Editing a minibinder against a DUF6471 domain-containing protein

The target was a DUF6471 domain-containing protein from Bacteroidota, possibly a single domain of it.

Target sequence: MKPWNEYIKRKLKSEMVKRGISNDELVQRLDRIGVEMSKSSLVNKISRGSFSAAFLIQCLYVIGCHEIEIEEPLSMVAENPVKYKKSKKKS

Starting binder sequence: SLFERISKMDLDDEAEKEEALDLLQNSFGKRVEEYAKYINVDKKKAKELFEAMKKIAIALSKIDKKDAIKFLSNELENPKGRDVAKELLEIIQN

Here is the predicted structure of the unmutated complex.
């Protein structure tokens, strides 16, 4: 999987976990704004990590996420370990 | 039709491939719901729906076989689609 696709997939899942929102609940909330899909389609789409920016915004909107912080991915931190000796690890 | 629309898409383009997978998987999900309504009521209708889902699964497999297997594997968790998904997984893996 491409690194940025993995990042955004993990970010979306993390924001859902913070709010206690299951895949079943996400399906229902997306349906309420006219984005219709089965649970199997949703799970597979998130797993691919190649969904559109518009889809990401729809998901964040219906889970009540109004902002996200874009942090340095761990794969990029691991490639430059000396650079991060003095600071807290970023995800 | 769904398949005519898919045939016009550039599946080497990641955004168009994503759209094609979405269209096919959404169509599959709608047919699973209908299949569950008719399986014990109208065997002819249930068979027509199964054949439609089989065509969709084959199309998914041609686009991205690994993704199709994951999609149908997720469907095993759905009681309404479990039997269909089991059969279609065997078909696309052979």
């Amino acid at each position: 999987m491409k690194p940025w696709n993995e990042y955004i997939k993990r970010k979306l899942k993390s924001e859902m976990v913070k709010r206690g929102i299951s895949n079943d609940e996400l399906v229902q909330r997306l349906d309420r704004i006219g984005v219709e899909m089965s649970k199997s389609s949703l799970v597979n789409k998130i797993s691919r990590g190649s969904f559109s920016a518009a889809f990401l915004i729809q998901c964040l909107y219906v889970i009540g996420c109004h902002e996200i912080e874009i942090e340095e991915p761990l794969s990029m931190v691991a490639e430059n370990p000396v650079k991060y000796k003095k600071s807290k690890k970023k995800s | 039709s769904l398949f005519e629309r898919i045939s016009k898409m550039d599946l080497d383009d990641e955004a168009e491939k994503e759209e094609a997978l979405d269209l096919l998987q959404n169509s599959f999900g709608k047919r699973v719901e209908e299949y569950a309504k008719y399986i014990n009521v109208d065997k002819k209708k249930a068979k027509e729906l199964f054949e439609a889902m089989k065509k969709i699964a084959i199309a998914l497999s041609k686009i991205d076989k690994k993704d199709a297997i994951k999609f149908l594997s997720n469907e095993l968790e759905n009681p309404k689609g479990r039997d269909v998904a089991k059969e279609l997984l065997e078909i696309i893996q052979n």

All structures and binding outcomes described here were computed, not measured.

Step 1 changed binder glycine 29 to histidine: a probable impairment. Gly29, in helix 2, had only grazed target Ser38, and histidine rested against it. However, binder Asp22 lost its packing on target Lys45 and its salt bridge to Arg48, and binder Gln25 lost a backbone hydrogen bond with target Ser41. The added bulk may have nudged the helix out of place. The starting sequence remained the working design.

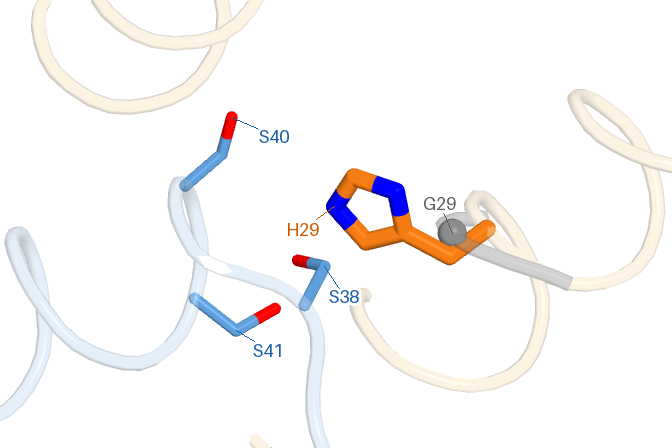
Glycine 29 to histidine near target Ser38, Ser40 and Ser41, with the old side chain gray, the new one orange and target residues blue. Throughout, dashed lines are the polar contacts of just the one model drawn; the text follows the consensus of the predictions, so the two can differ.

In step 2, with glutamate 75 changed to asparagine, the binder was expected to bind less tightly. Glu75, in helix 4, had hydrogen-bonded to target Ser40, including through the backbone. Asparagine kept a hydrogen bond but lost the backbone one. Being shorter and uncharged, it was perhaps a poorer partner for this serine, and it was not kept.

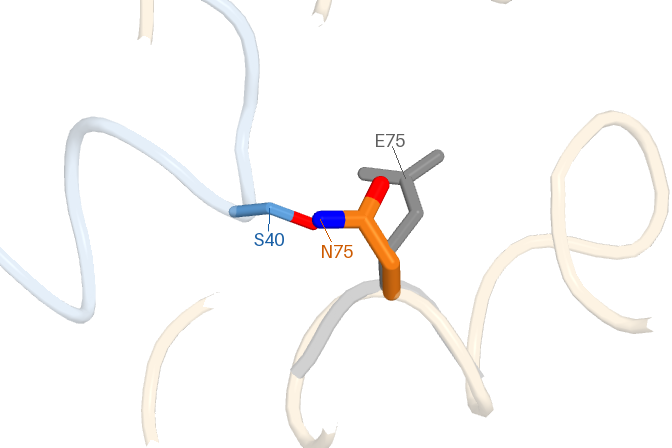
Glutamate 75 to asparagine beside target Ser40.

Carrying glutamate 75 to serine in step 3, the binder was predicted to bind far worse than the working design. Serine hardly reached target Ser40, and neighboring binder Asn74 came away from target Ser40 and Val43. Together with the asparagine result, this suggested that being polar was not enough at position 75: the side chain also needed length. Glu75 stayed.

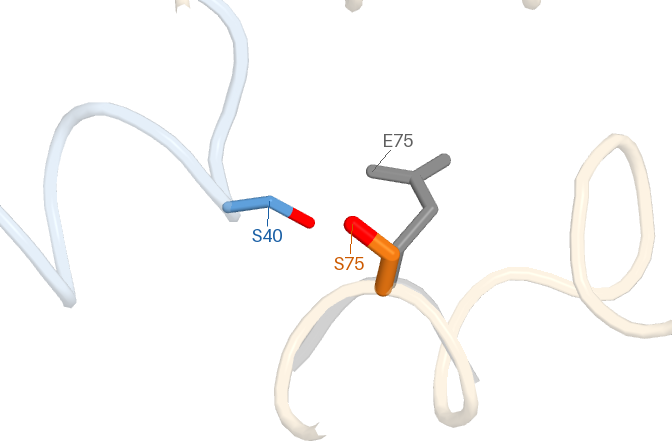
Glutamate 75 to serine beside target Ser40.

Step 4 paired asparagine 26 to glutamine with glutamate 75 to leucine: a probable large impairment. Binder Asn26 had only brushed target Glu36, Met37 and Ser41. The variant could not be placed reliably on the target, so its contacts were unknown. Leucine's side chain cannot hydrogen-bond to target Ser40, a plausible cost, but the two edits could not be separated. Both were dropped.

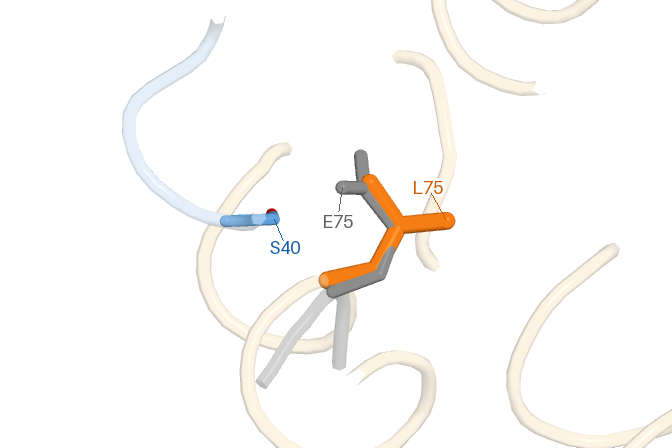
Glutamate 75 to leucine beside target Ser40.

With glutamate 14 changed to aspartate in step 5, weaker binding was expected. Both residues formed a salt bridge from binder helix 2 to target Lys2, so the contacts did not explain the decline. Aspartate is one carbon shorter and generally less comfortable in a helix, either of which might have mattered. Glutamate was retained.

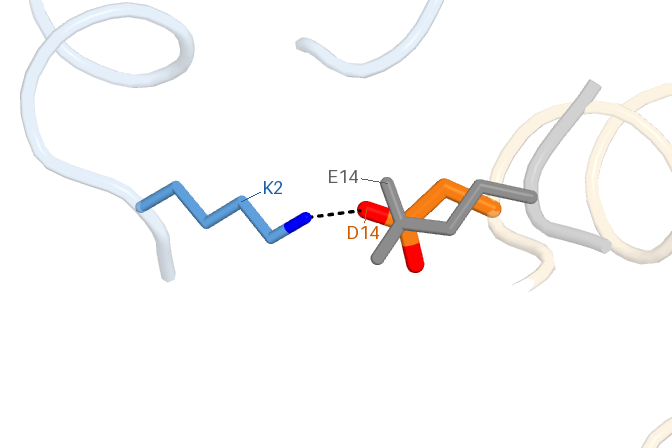
Glutamate 14 to aspartate beside target Lys2.

Carrying glutamine 25 to leucine and aspartate 67 to leucine, the step 6 binder was predicted to bind far worse than the working design. Binder Gln25 had hydrogen-bonded with target Ser41 and Asn44. From helix 4, binder Asp67 had also bonded to Asn44, while lying against target Arg48 in a salt bridge. No dependable binding arrangement emerged for the variant. The leucines probably left these polar target groups short of partners, and the pair was discarded.

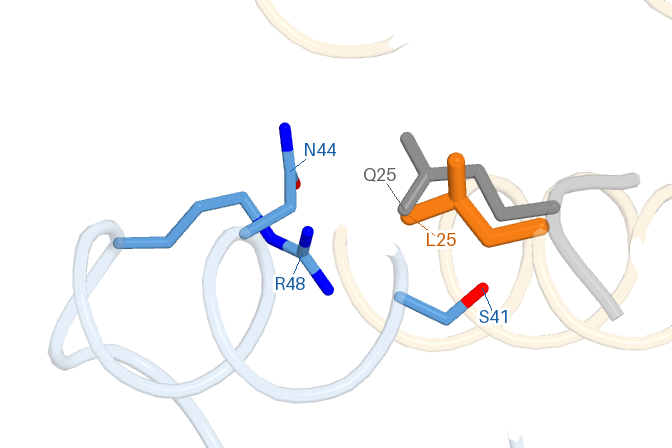
Glutamine 25 to leucine near target Ser41, Asn44 and Arg48.

Step 7 changed phenylalanine 71 to isoleucine: a probable large impairment. The ring of binder Phe71, in helix 4, had lain across target Ser40, Ser41 and Asn44. With isoleucine, the position of the binder became uncertain. Both residues are hydrophobic, so shape was the likelier issue, since a smaller, branched side chain cannot cover a surface as a flat ring does. Phe71 stayed.

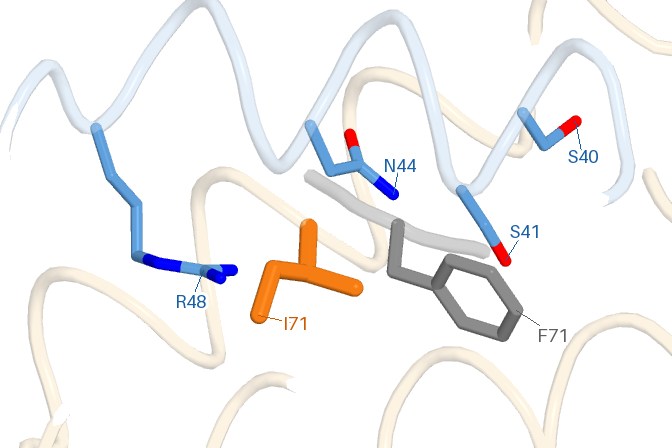
Phenylalanine 71 to isoleucine near target Ser40, Ser41, Asn44 and Arg48.

With aspartate 67 changed to threonine in step 8, the binder was expected to bind much less tightly. Threonine made a backbone hydrogen bond with target Asn44, but both the salt bridge and the packing with target Arg48 disappeared. Because this edit came alone, it showed the importance of Asp67 directly, most likely as a well-placed negative charge facing the arginine. The edit was set aside.

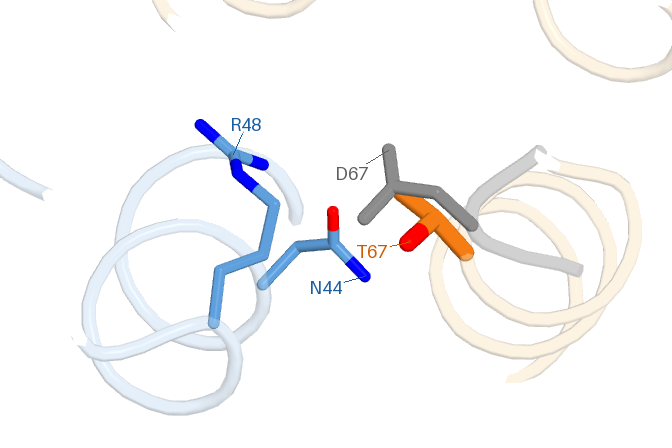
Aspartate 67 to threonine near target Asn44 and Arg48.

Carrying asparagine 26 to aspartate and glycine 29 to valine in step 9, the binder was predicted to fare far worse than the working design. Asp26 found no lasting partner, while Val29 leaned on target Ser38 and binder Glu75 gained packing on Ser40. Binder Asp22 stopped packing on target Lys45, and binder Gln25 lost its hydrogen bonds with Ser41 and Asn44. The resemblance to step 1 suggested crowding at position 29, although Asp26 may have contributed. Neither edit was kept.

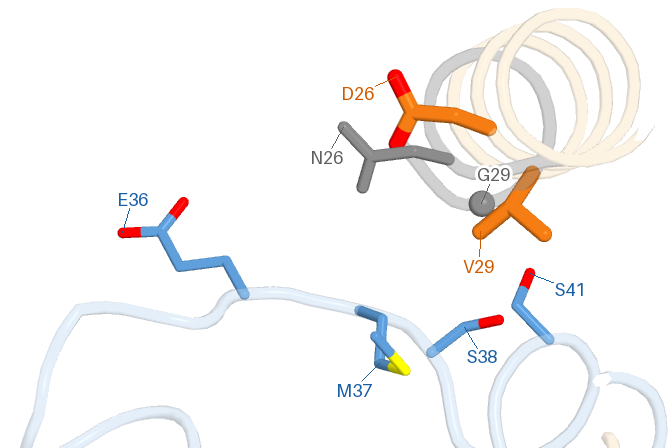
Glycine 29 to valine and asparagine 26 to aspartate near target Glu36, Met37, Ser38 and Ser41.

Step 10 changed glutamine 25 to glutamate: a probable improvement. Glutamate preserved the hydrogen bonds with target Ser41 and Asn44 and added a salt bridge to target Arg48. Binder Asp67 also picked up a backbone hydrogen bond with Asn44. The two side chains have nearly the same shape, so the edit apparently supplied a complementary charge without upsetting the fit. This variant became the working design.

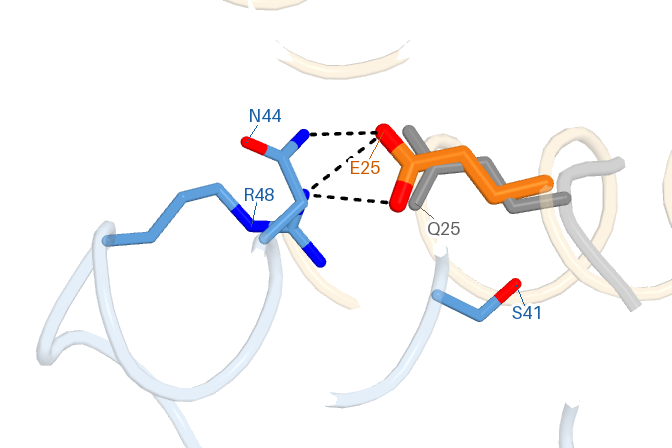
Glutamine 25 to glutamate near target Ser41, Asn44 and Arg48.

With lysine 65 to leucine and asparagine 74 to leucine in step 11, the binder was expected to bind more tightly. Position 65, in helix 4, made no persistent target contact before or after. Leu74 kept asparagine's packing on target Ser40 and Val43 and extended it to Asn44. Binder Glu75 gained packing on Ser40, while the backbone hydrogen bonds at Asp67 and Glu75 were lost, so those bonds seemed dispensable. A nonpolar neighbor plausibly suited Val43, but an indirect effect of Leu65 could not be excluded. Both edits joined Glu25 in the working design.

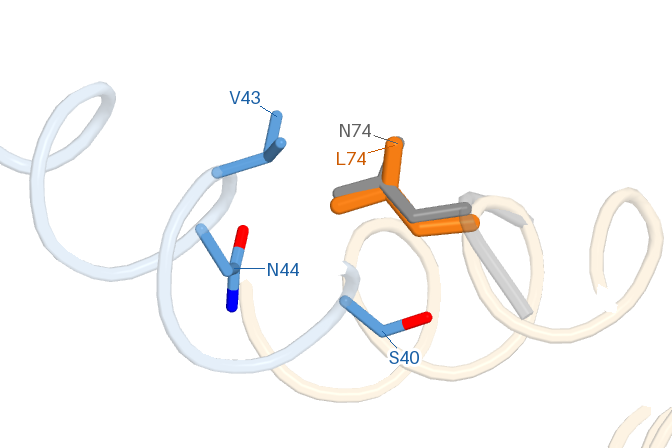
Asparagine 74 to leucine near target Ser40, Val43 and Asn44.

Carrying phenylalanine 71 to tryptophan and leucine 74 to tyrosine, the step 12 binder was predicted to bind far worse than the working design. Trp71 traded packing on target Ser41 for a hydrogen bond, and Tyr74 touched the same residues as leucine had. Binder Asp22 regained a salt bridge to target Arg48, but binder Glu25 lost its backbone bond with Ser41 and binder Glu75 its packing on Ser40. Enlarging both side chains may have overfilled the space. Neither was adopted.

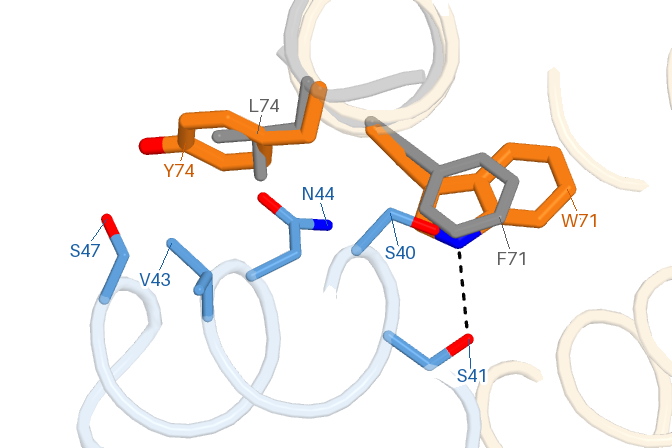
Leucine 74 to tyrosine and phenylalanine 71 to tryptophan near target Ser40, Ser41, Val43, Asn44 and Ser47.

Step 13 combined aspartate 22 to lysine with leucine 74 to methionine: a probable large impairment. Binder Asp22 had sat against target Lys45 in a salt bridge, and Leu74 had covered target Ser40, Val43 and Asn44. The variant had no trustworthy placement. Setting one lysine opposite another would be expected to cause repulsion, though methionine's share of the loss was unknown. The working design was unchanged.

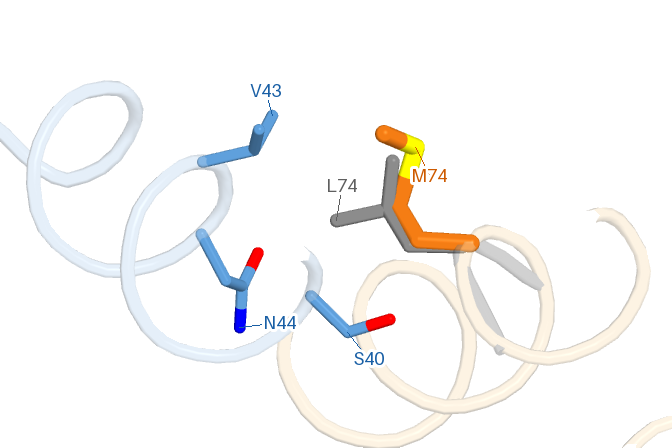
Leucine 74 to methionine near target Ser40, Val43 and Asn44, with the variant laid onto the earlier design's pose.

With glutamate 18 changed to glycine in step 14, the binder was expected to bind less tightly. Glu18, in helix 2, had formed salt bridges with target Lys45 and Arg48, hydrogen-bonded to Ser50 and rested on Ser50 and Phe51. Glycine only skimmed Arg48. Binder Glu14 also lost a hydrogen bond to target Asn5, and binder Phe71 its packing on Asn44. Binder Asp22 bridged to Arg48 again, perhaps cushioning the loss, but Glu18 was retained.

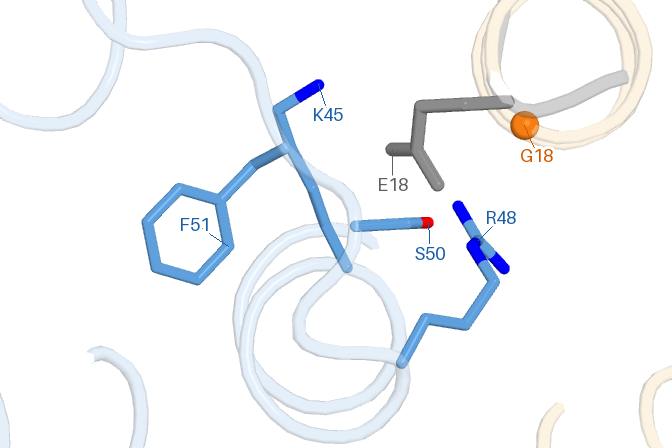
Glutamate 18 to glycine near target Lys45, Arg48, Ser50 and Phe51.

Carrying glutamate 14 to arginine and leucine 74 to methionine in step 15, the binder was predicted to bind far worse than the working design. Glu14 had been salt-bridged to target Lys2, packed against Lys2 and Ser50, and hydrogen-bonded to Asn5. Arginine instead brought a positive charge close to Lys2. Met74 kept leucine's partners, and binder Asp22 gained a bridge to target Arg48. Repulsion was the likelier cause, though methionine was never tested alone. Both edits were dropped.

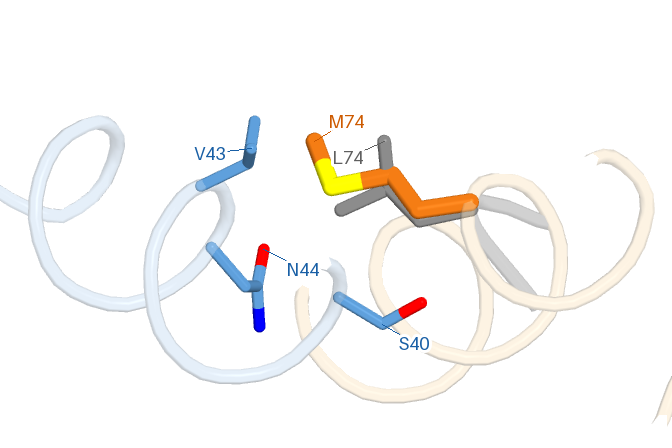
Leucine 74 to methionine near target Ser40, Val43 and Asn44.

Step 16 paired glutamate 25 to isoleucine with aspartate 67 to glutamate: a probable large impairment. Both original binder residues had engaged target Asn44 and Arg48, and the variant could not be positioned with confidence. Isoleucine removed a charge and its hydrogen-bonding ability, while the longer Glu67 may have misplaced the remaining charge. Their separate effects were unresolved, and neither was kept.

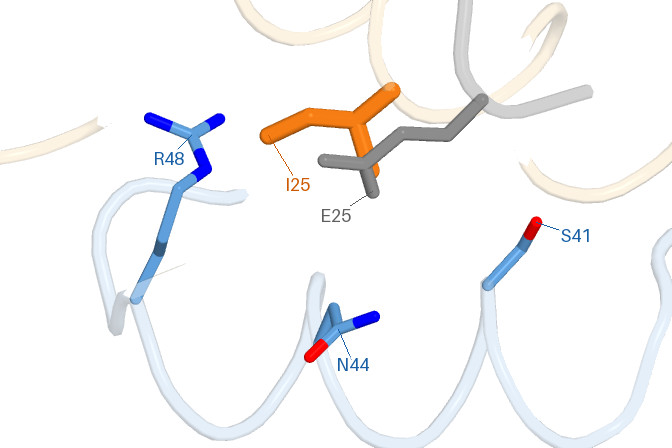
Glutamate 25 to isoleucine near target Ser41, Asn44 and Arg48.

The best design overall came from step 11 and carried glutamine 25 to glutamate, lysine 65 to leucine and asparagine 74 to leucine. It was predicted to bind far better than the starting sequence, with a confidently modelled interface.

Final binder sequence: SLFERISKMDLDDEAEKEEALDLLENSFGKRVEEYAKYINVDKKKAKELFEAMKKIAIALSKIDLKDAIKFLSLELENPKGRDVAKELLEIIQN

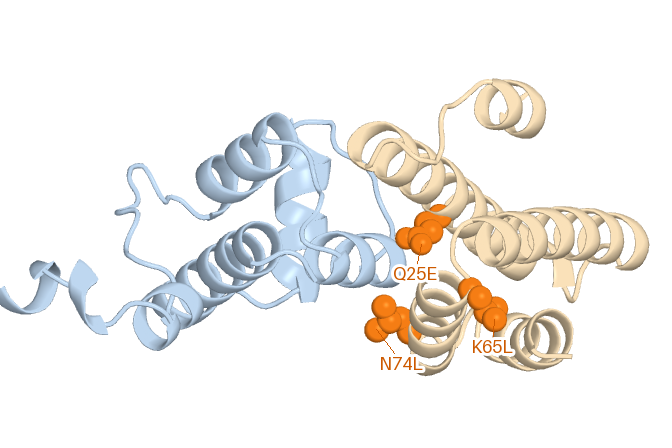
The whole final complex, with the target pale blue, the binder pale orange and the side chains that differ from the start as orange spheres.

The predictions favored a binder that met the target's positive residues with well-placed acids. Binder Glu14 paired with target Lys2, Glu18 with Lys45 and Arg48, Asp22 with Lys45, and Glu25 and Asp67 with Arg48 while also hydrogen-bonding to Asn44. Length appeared to matter alongside charge, since glutamate outperformed aspartate at position 14. Binder Leu21 on target Arg48 and binder Lys70 on Asn44 and Ser47 also contributed contacts, but were never varied.

Along target Ser40, Ser41, Val43 and Asn44, the predictions favored closely fitting side chains from binder helix 4: a phenylalanine ring at 71, leucine at 74 (tested together with Leu65) and a long, hydrogen-bonding glutamate at 75. They disfavored shortening positions 18 and 75, removing the charge at 67, and replacing glycine 29 with something bulkier. On the less certain evidence of paired edits, they also argued against positive charges at 14 or 22, hydrophobic residues at 25, and enlarging 71 and 74 together.